Interviewer: What chemical problem does this site pose?

Designer: On isopentenyl phosphate kinase from Arabidopsis thaliana, a nanobody must fit glycine-rich loops, charges of both signs and a hydrophobic patch, all close together. Every structure and outcome here is computed, and none comes from an assay.

Interviewer: The target sequence is: MELNISESRSRSIRCIVKLGGAAITCKNELEKIHDENLEVVACQLRQAMLEGSAPSKVIGMDWSKRPGSSEISCDVDDIGDQKSSEFSKFVVVHGAGSFGHFQASRSGVHKGGLEKPIVKAGFVATRISVTNLNLEIVRALAREGIPTIGMSPFSCGWSTSKRDVASADLATVAKTIDSGFVPVLHGDAVLDNILGCTILSGDVIIRHLADHLKPEYVVFLTDVLGVYDRPPSPSEPDAVLLKEIAVGEDGSWKVVNPLLEHTDKKVDYSVAAHDTTGGMETKISEAAMIAKLGVDVYIVKAATTHSQRALNGDLRDSVPEDWLGTIIRFSK

The starting nanobody is: QVQLVESGGGLVQPGGSLRLSCAASGLEFDYQDHYALAWFRQAPGQGLEAVATIGGSGGSTYYADSVKGRFTISRDNSKNTLYLQMNSLRAEDTAVYYCAAEFYDSMTTDYWGQGTLVTVSS

Structure prediction before any mutation:
Amino acid sequence: MELNISESRSRSIRCIVKLGGAAITCKNELEKIHDENLEVVACQLRQAMLEGSAPSKVIGMDWSKRPGSSEISCDVDDIGDQKSSEFSKFVVVHGAGSFGHFQASRSGVHKGGLEKPIVKAGFVATRISVTNLNLEIVRALAREGIPTIGMSPFSCGWSTSKRDVASADLATVAKTIDSGFVPVLHGDAVLDNILGCTILSGDVIIRHLADHLKPEYVVFLTDVLGVYDRPPSPSEPDAVLLKEIAVGEDGSWKVVNPLLEHTDKKVDYSVAAHDTTGGMETKISEAAMIAKLGVDVYIVKAATTHSQRALNGDLRDSVPEDWLGTIIRFSK
Amino acid sequence: QVQLVESGGGLVQPGGSLRLSCAASGLEFDYQDHYALAWFRQAPGQGLEAVATIGGSGGSTYYADSVKGRFTISRDNSKNTLYLQMNSLRAEDTAVYYCAAEFYDSMTTDYWGQGTLVTVSS
Repeated sequence: MELNISESRSRSIRCIVKLGGAAITCKNELEKIHDENLEVVACQLRQAMLEGSAPSKVIGMDWSKRPGSSEISCDVDDIGDQKSSEFSKFVVVHGAGSFGHFQASRSGVHKGGLEKPIVKAGFVATRISVTNLNLEIVRALAREGIPTIGMSPFSCGWSTSKRDVASADLATVAKTIDSGFVPVLHGDAVLDNILGCTILSGDVIIRHLADHLKPEYVVFLTDVLGVYDRPPSPSEPDAVLLKEIAVGEDGSWKVVNPLLEHTDKKVDYSVAAHDTTGGMETKISEAAMIAKLGVDVYIVKAATTHSQRALNGDLRDSVPEDWLGTIIRFSK
Repeated sequence: QVQLVESGGGLVQPGGSLRLSCAASGLEFDYQDHYALAWFRQAPGQGLEAVATIGGSGGSTYYADSVKGRFTISRDNSKNTLYLQMNSLRAEDTAVYYCAAEFYDSMTTDYWGQGTLVTVSS
């Protein structure tokens, strides 16, 4: 079977969503999921995928009888009554979070060297760990009635060369979408042509998917409202949320909201491009690569009213005055 | 399990120099070459101030206006260590200095050291 994803699709992919590891895992604990955040995110994704359709009776697809706080029934006996729901086309990508990070620090698996026993063991341990995380996320989405399919990059033909994507089985991703499922990919340990192995990050996966699938928009769910001009903290209340960033044809970017105090006369983000702290400049640059494709990128705090707005795609038409998040988009 | 441990603080006269070090464990600085690292400080009775930031493989650096030209941030990924060279120290540089790092795919500075005290006085 031959698939040209951009040419064969009559309907575009609506959204690619990054579930940031910091938003859905506990930052300082090995292999600990933030269950409350994940449950809210799953509910918001379901609502966004249904595009405000009148609620039908929704039955969860996790029949393991695992307890949860959702009011949606996960009883297989109820599935026969469920009306067919038409979900808009989403792809979910999540980071490896603490599940991958701690394994990499113990073994050096991200540096390669598969001939070393510790690295080979670390590769196995990393894949067990990140696959467990993927399963928990798939279960949470399935519990909300989302037809999710976990698609581990290693198992789905993703490989790298010096940490850049060398191959990826996008045909299987597209076929899964066309079959009415929501793929859930993740940061994973993969084989590398130069290093032997490495960790393929969720951000690299999203950029590759956006470049080839051309979604209408991309949403990064994270643990802060968005990108700030300086680190937000209780003792530094003057940090300014950057609400809208315009990206030019050459990949350069500038802040267009907030206005007045940060207009052309005072703020020169070409000179102060690293006034965003904590590595946010790198996040903006990565998002700008996607925005150059004509694909809006929204960076927003998970499990908020603002993340629901971003997931719904409401920001493409107009930006509410009370918006609290970061929009990165191409400027004509 | 992530630990950042600062060292090199102490008492120094105005105009003097100190070099702070931060050793990391449970976190690999060359993981995906994109970890940003930072030094923060908190003077007595003051809020937390970002002093310097360094991007992935030692690319872009950022300095607060108060320290530009006097302080140099650097990193040695092979030793998993972050440095702050502080020259021409002033009394107002007296603070507890904290090493900080991003969580792997977070938009925030999520890992913090315990801090090391720098006192600049005659």

Each step mutates the incumbent, the best design so far. What does Gly55→Arg + Thr109→Ser do?

Designer: It underperforms in silico and is dropped. Neither original residue, in CDR2 and CDR3 respectively, holds a steady target contact, and the variant has no reliable pose, so contacts don't explain it.

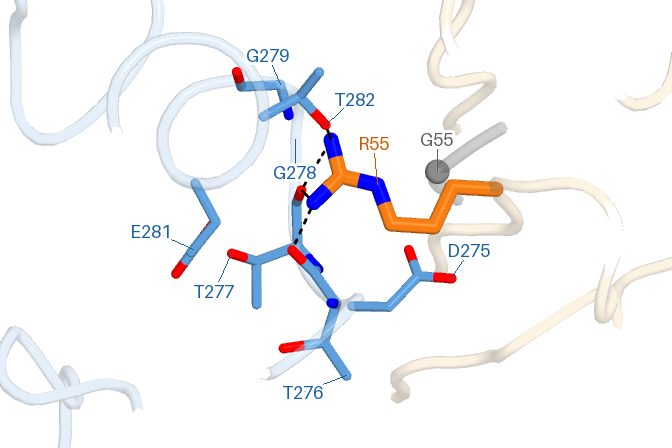
Gly55→Arg near target Thr277, Gly278 and Thr282, with the old residue gray, the new orange and the target blue. These views use one predicted model apiece and draw its polar contacts as dashes; some don't hold up in repeat predictions, and the text doesn't count them.

Interviewer: And Gly55→Gln + Asp110→Tyr?

Designer: That comes out behind in the prediction. CDR3 gives up its salt bridge to target Lys27, a plausible cost, but the pose is uncertain and neither mutation is isolated.

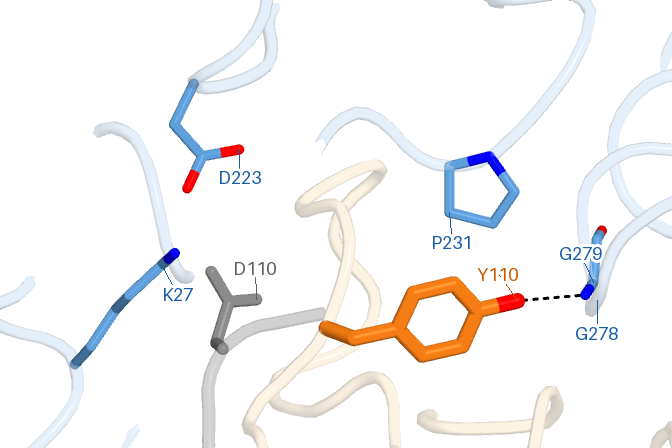
Asp110→Tyr beside target Lys27 and Asp223.

Interviewer: What about Glu28→Gln + Thr53→Gln?

Designer: It is probably inferior by the score, so the start remains the incumbent. Glu28 in CDR1 pairs with target Lys111, while Thr53 in CDR2 only grazes the target. Losing the charge may matter, though no dependable pose shows it.

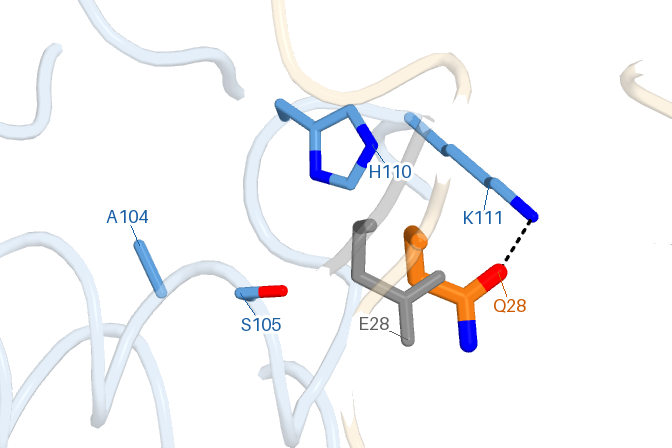
Glu28→Gln beside target Ser105, His110 and Lys111.

Interviewer: How does Gly55→Ser + Thr109→Tyr fare?

Designer: It outperforms the start in silico and becomes the incumbent. Both positions gain steady contacts: Ser55 rests against target Thr282, and Tyr109 lies against target Gly279 and Met280, hydrogen-bonding to the glycine's backbone. Together these seem to outweigh hydrogen bonds lost elsewhere.

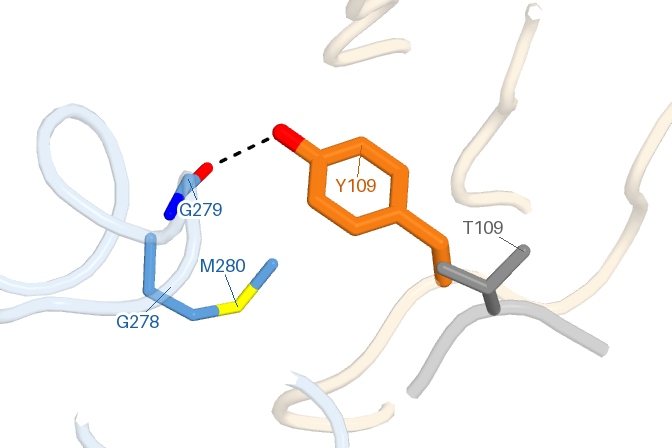
Thr109→Tyr beside target Gly279 and Met280.

Interviewer: What happens with Tyr104→His?

Designer: It is predicted to destabilize the complex and is not kept. This CDR3 tyrosine touches target Ala22, Lys27, Gly97 and Ser98, with a backbone hydrogen bond to Ala22. Histidine bonds to target His101 instead, and the pose shifts. The larger ring probably spans these loops better.

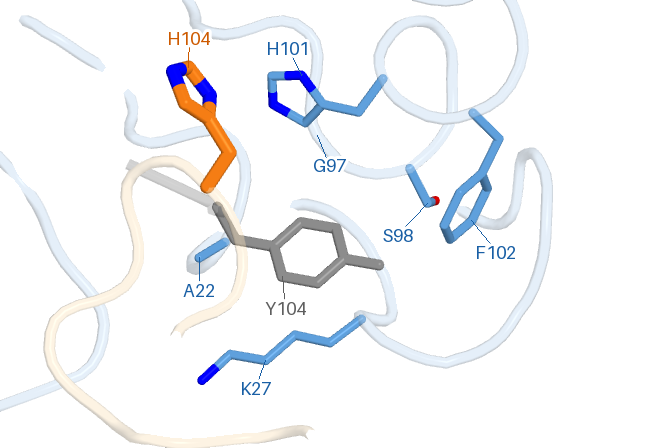
Tyr104→His among target Ala22, Lys27, Gly97 and His101.

Interviewer: And His34→Ser?

Designer: It underperforms the incumbent in silico. His34 in CDR1 contacts and hydrogen-bonds to target Asp203. Serine, perhaps too small, finds no lasting partner, and the nanobody shifts.

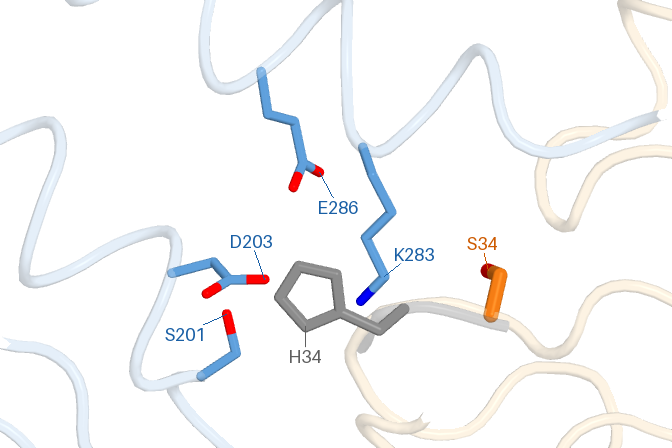
His34→Ser near target Asp203 and Lys283.

Interviewer: What of Ser55→Gly + Glu102→Tyr?

Designer: The pair comes out far behind in the prediction. It removes the serine touching target Thr282 and replaces a CDR3 acid near target Lys283 with a bulky ring. Either could hurt, and there is no trustworthy pose to consult.

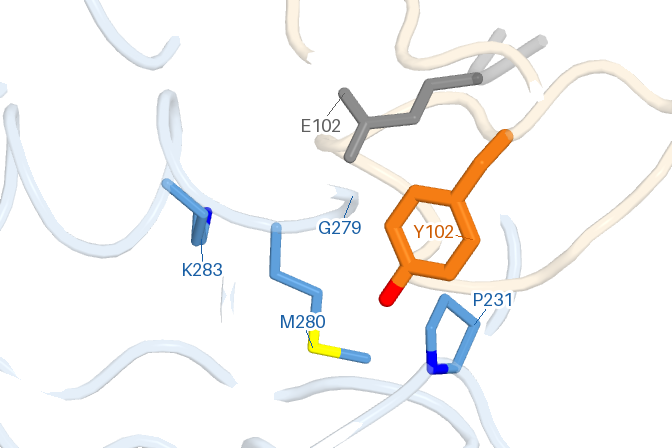
Glu102→Tyr near target Met280 and Lys283.

Interviewer: How about His34→Thr?

Designer: It is slightly superior by the score and carries forward. Threonine keeps the hydrogen bond to target Asp203, touches target Glu286 and bonds through its backbone to target Lys283. Nearby, binder Asp33 gains a salt bridge to target Arg163. The methyl group may supply packing that serine lacks.

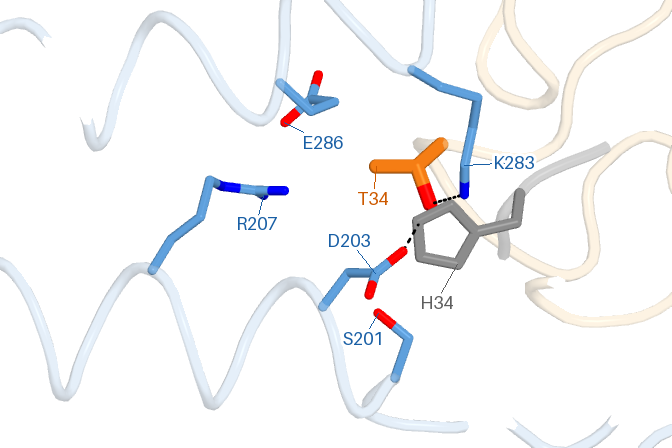
His34→Thr near target Asp203, Lys283 and Glu286.

Interviewer: What does Tyr31→Met + Ala36→Trp give?

Designer: It underperforms heavily in silico and is discarded. In CDR1, Tyr31 lies against target His101, Ala104, His110 and Ile199, while Ala36 just brushes the surface. Losing the ring or crowding in tryptophan could be responsible, but the variant cannot be placed with confidence.

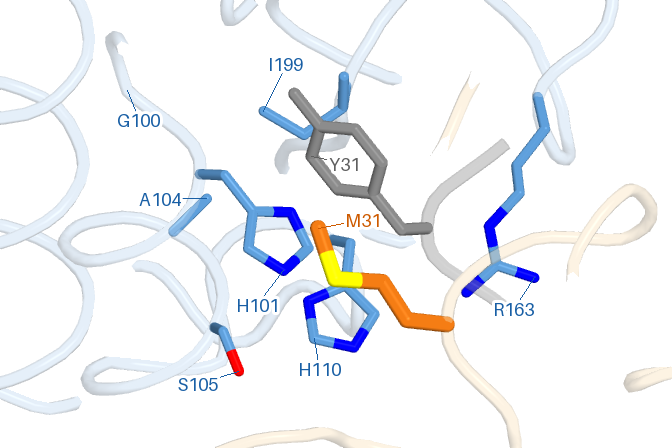
Tyr31→Met among target His101, Ala104, His110 and Ile199.

Interviewer: And Leu27→Phe + Met107→Trp?

Designer: This step comes out far ahead in the prediction, giving a new incumbent. In CDR1, Phe27 settles against target His101, which leucine hardly reaches. In CDR3, Trp107 keeps methionine's contacts with target Phe220, Lys283 and Ile299, and trades Thr222 for Val227 and Ile284. The indole plausibly fills this largely hydrophobic pocket better, though the credit belongs to the pair.

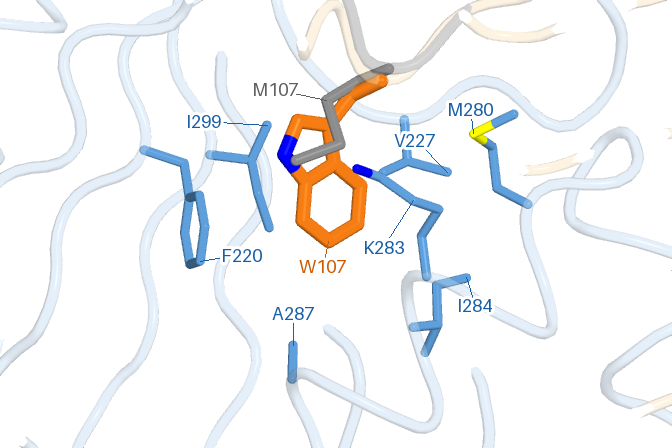
Met107→Trp among target Phe220, Val227, Ile284 and Ile299.

Interviewer: What comes of Glu28→Asp + Asp33→Glu?

Designer: It is inferior by the score, and the incumbent stays. Binder Asp28 still pairs with target Lys111, but Glu33 touches target Arg163 without the former salt bridge, and binder Asp30 loses its bridge to Lys111. With the charges unchanged, side-chain length seems to matter in CDR1.

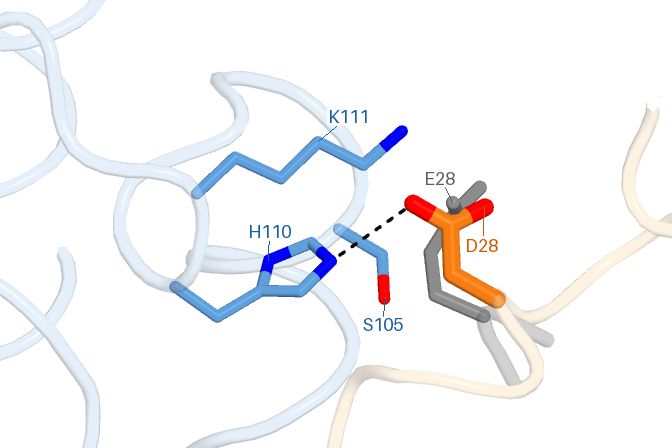
Glu28→Asp beside target Ser105, His110 and Lys111.

Interviewer: And Ser55→Ile?

Designer: It is predicted to destabilize the complex greatly and is dropped. Isoleucine keeps the contact with target Thr282 and adds Gly279, yet binder Glu28 and Asp30 lose contacts with target His110. Bulk here may disturb how CDR1 sits.

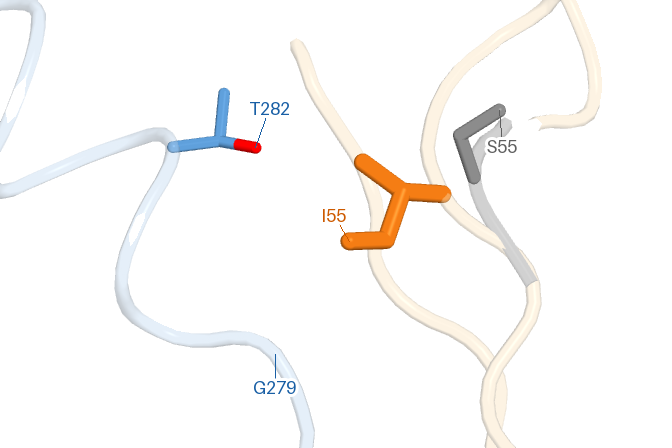
Ser55→Ile near target Gly279 and Thr282, with the old binder laid onto the new pose.

Interviewer: How does Asp30→Tyr + Asp105→Tyr do?

Designer: By the score, it is far inferior to the incumbent. Tyr30 in CDR1 stays in contact but loses the salt bridge to target Lys111 and the hydrogen bond to His110. In CDR3, Asp105 pairs with target Lys18 and bonds to the Gly21 backbone, whereas Tyr105 makes only glancing contact. These lysines probably favor small acids, though the two losses can't be separated.

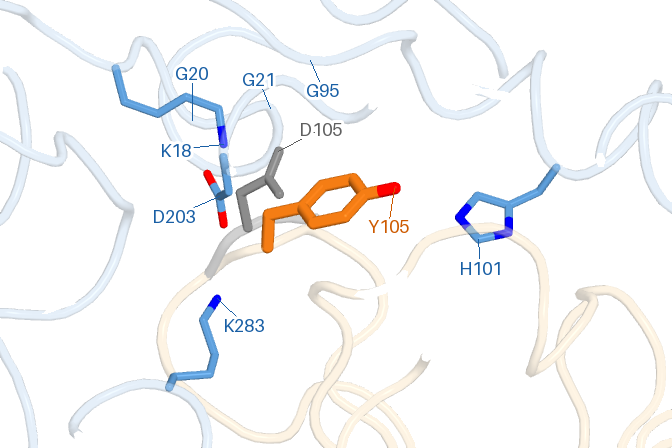
Asp105→Tyr near target Lys18, Gly20 and Gly21.

Interviewer: What about Tyr31→Met + Tyr104→Glu?

Designer: It comes out behind in the prediction. Met31 keeps several contacts but loses target Gly100 and His101. Glu104 hydrogen-bonds to target Ala96, Gly97 and His101, leaving Gly21, Ala22 and Lys27. The new bonds apparently don't replace what the rings provide.

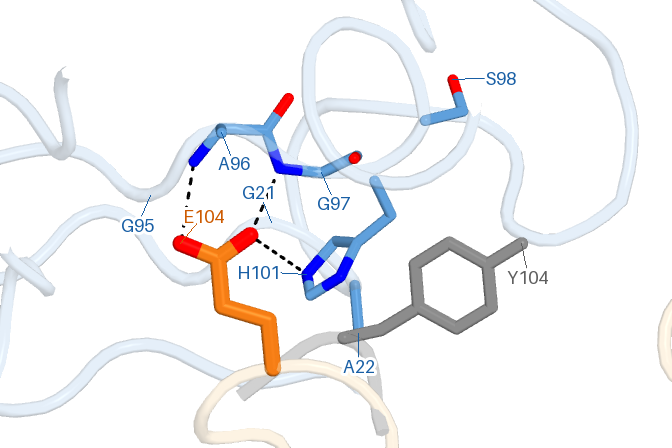
Tyr104→Glu among target Gly21, Ala22, Ala96, Gly97 and His101.

Interviewer: Which design ranks highest overall?

Designer: The one carrying Leu27→Phe + His34→Thr + Gly55→Ser + Met107→Trp + Thr109→Tyr, which far outperforms the start in silico, with a confidently modelled interface. Its sequence is: QVQLVESGGGLVQPGGSLRLSCAASGFEFDYQDTYALAWFRQAPGQGLEAVATISGSGGSTYYADSVKGRFTISRDNSKNTLYLQMNSLRAEDTAVYYCAAEFYDSWTYDYWGQGTLVTVSS

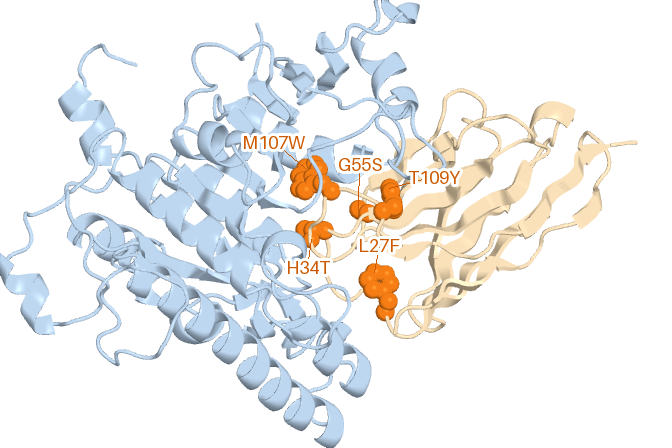
The whole final complex, with the target pale blue, the binder pale orange and side chains that differ from the start as orange spheres.

Interviewer: So what does this target want from a binder?

Designer: The predictions favor aromatic packing combined with precisely placed acids. In CDR3, that means Trp107 in the pocket around target Phe220, Tyr104 and Tyr109 against the target's glycine-rich loops, and Glu102, Asp105 and Asp110 facing target Lys283, Lys18 and Lys27 respectively.

In CDR1, they favor Phe27 and Tyr31 against target His101, Glu28 and Asp30 at target Lys111, Asp33 at target Arg163, and threonine at 34, narrowly over histidine, beside target Asp203. In CDR2, a small serine suits position 55. Several of these preferences rest on paired mutations.

They disfavor bulk at binder position 55, serine at 34, replacing the tyrosines at 31 and 104, and exchanging salt-bridging acids for rings. Even swapping one acid for another can weaken predicted binding.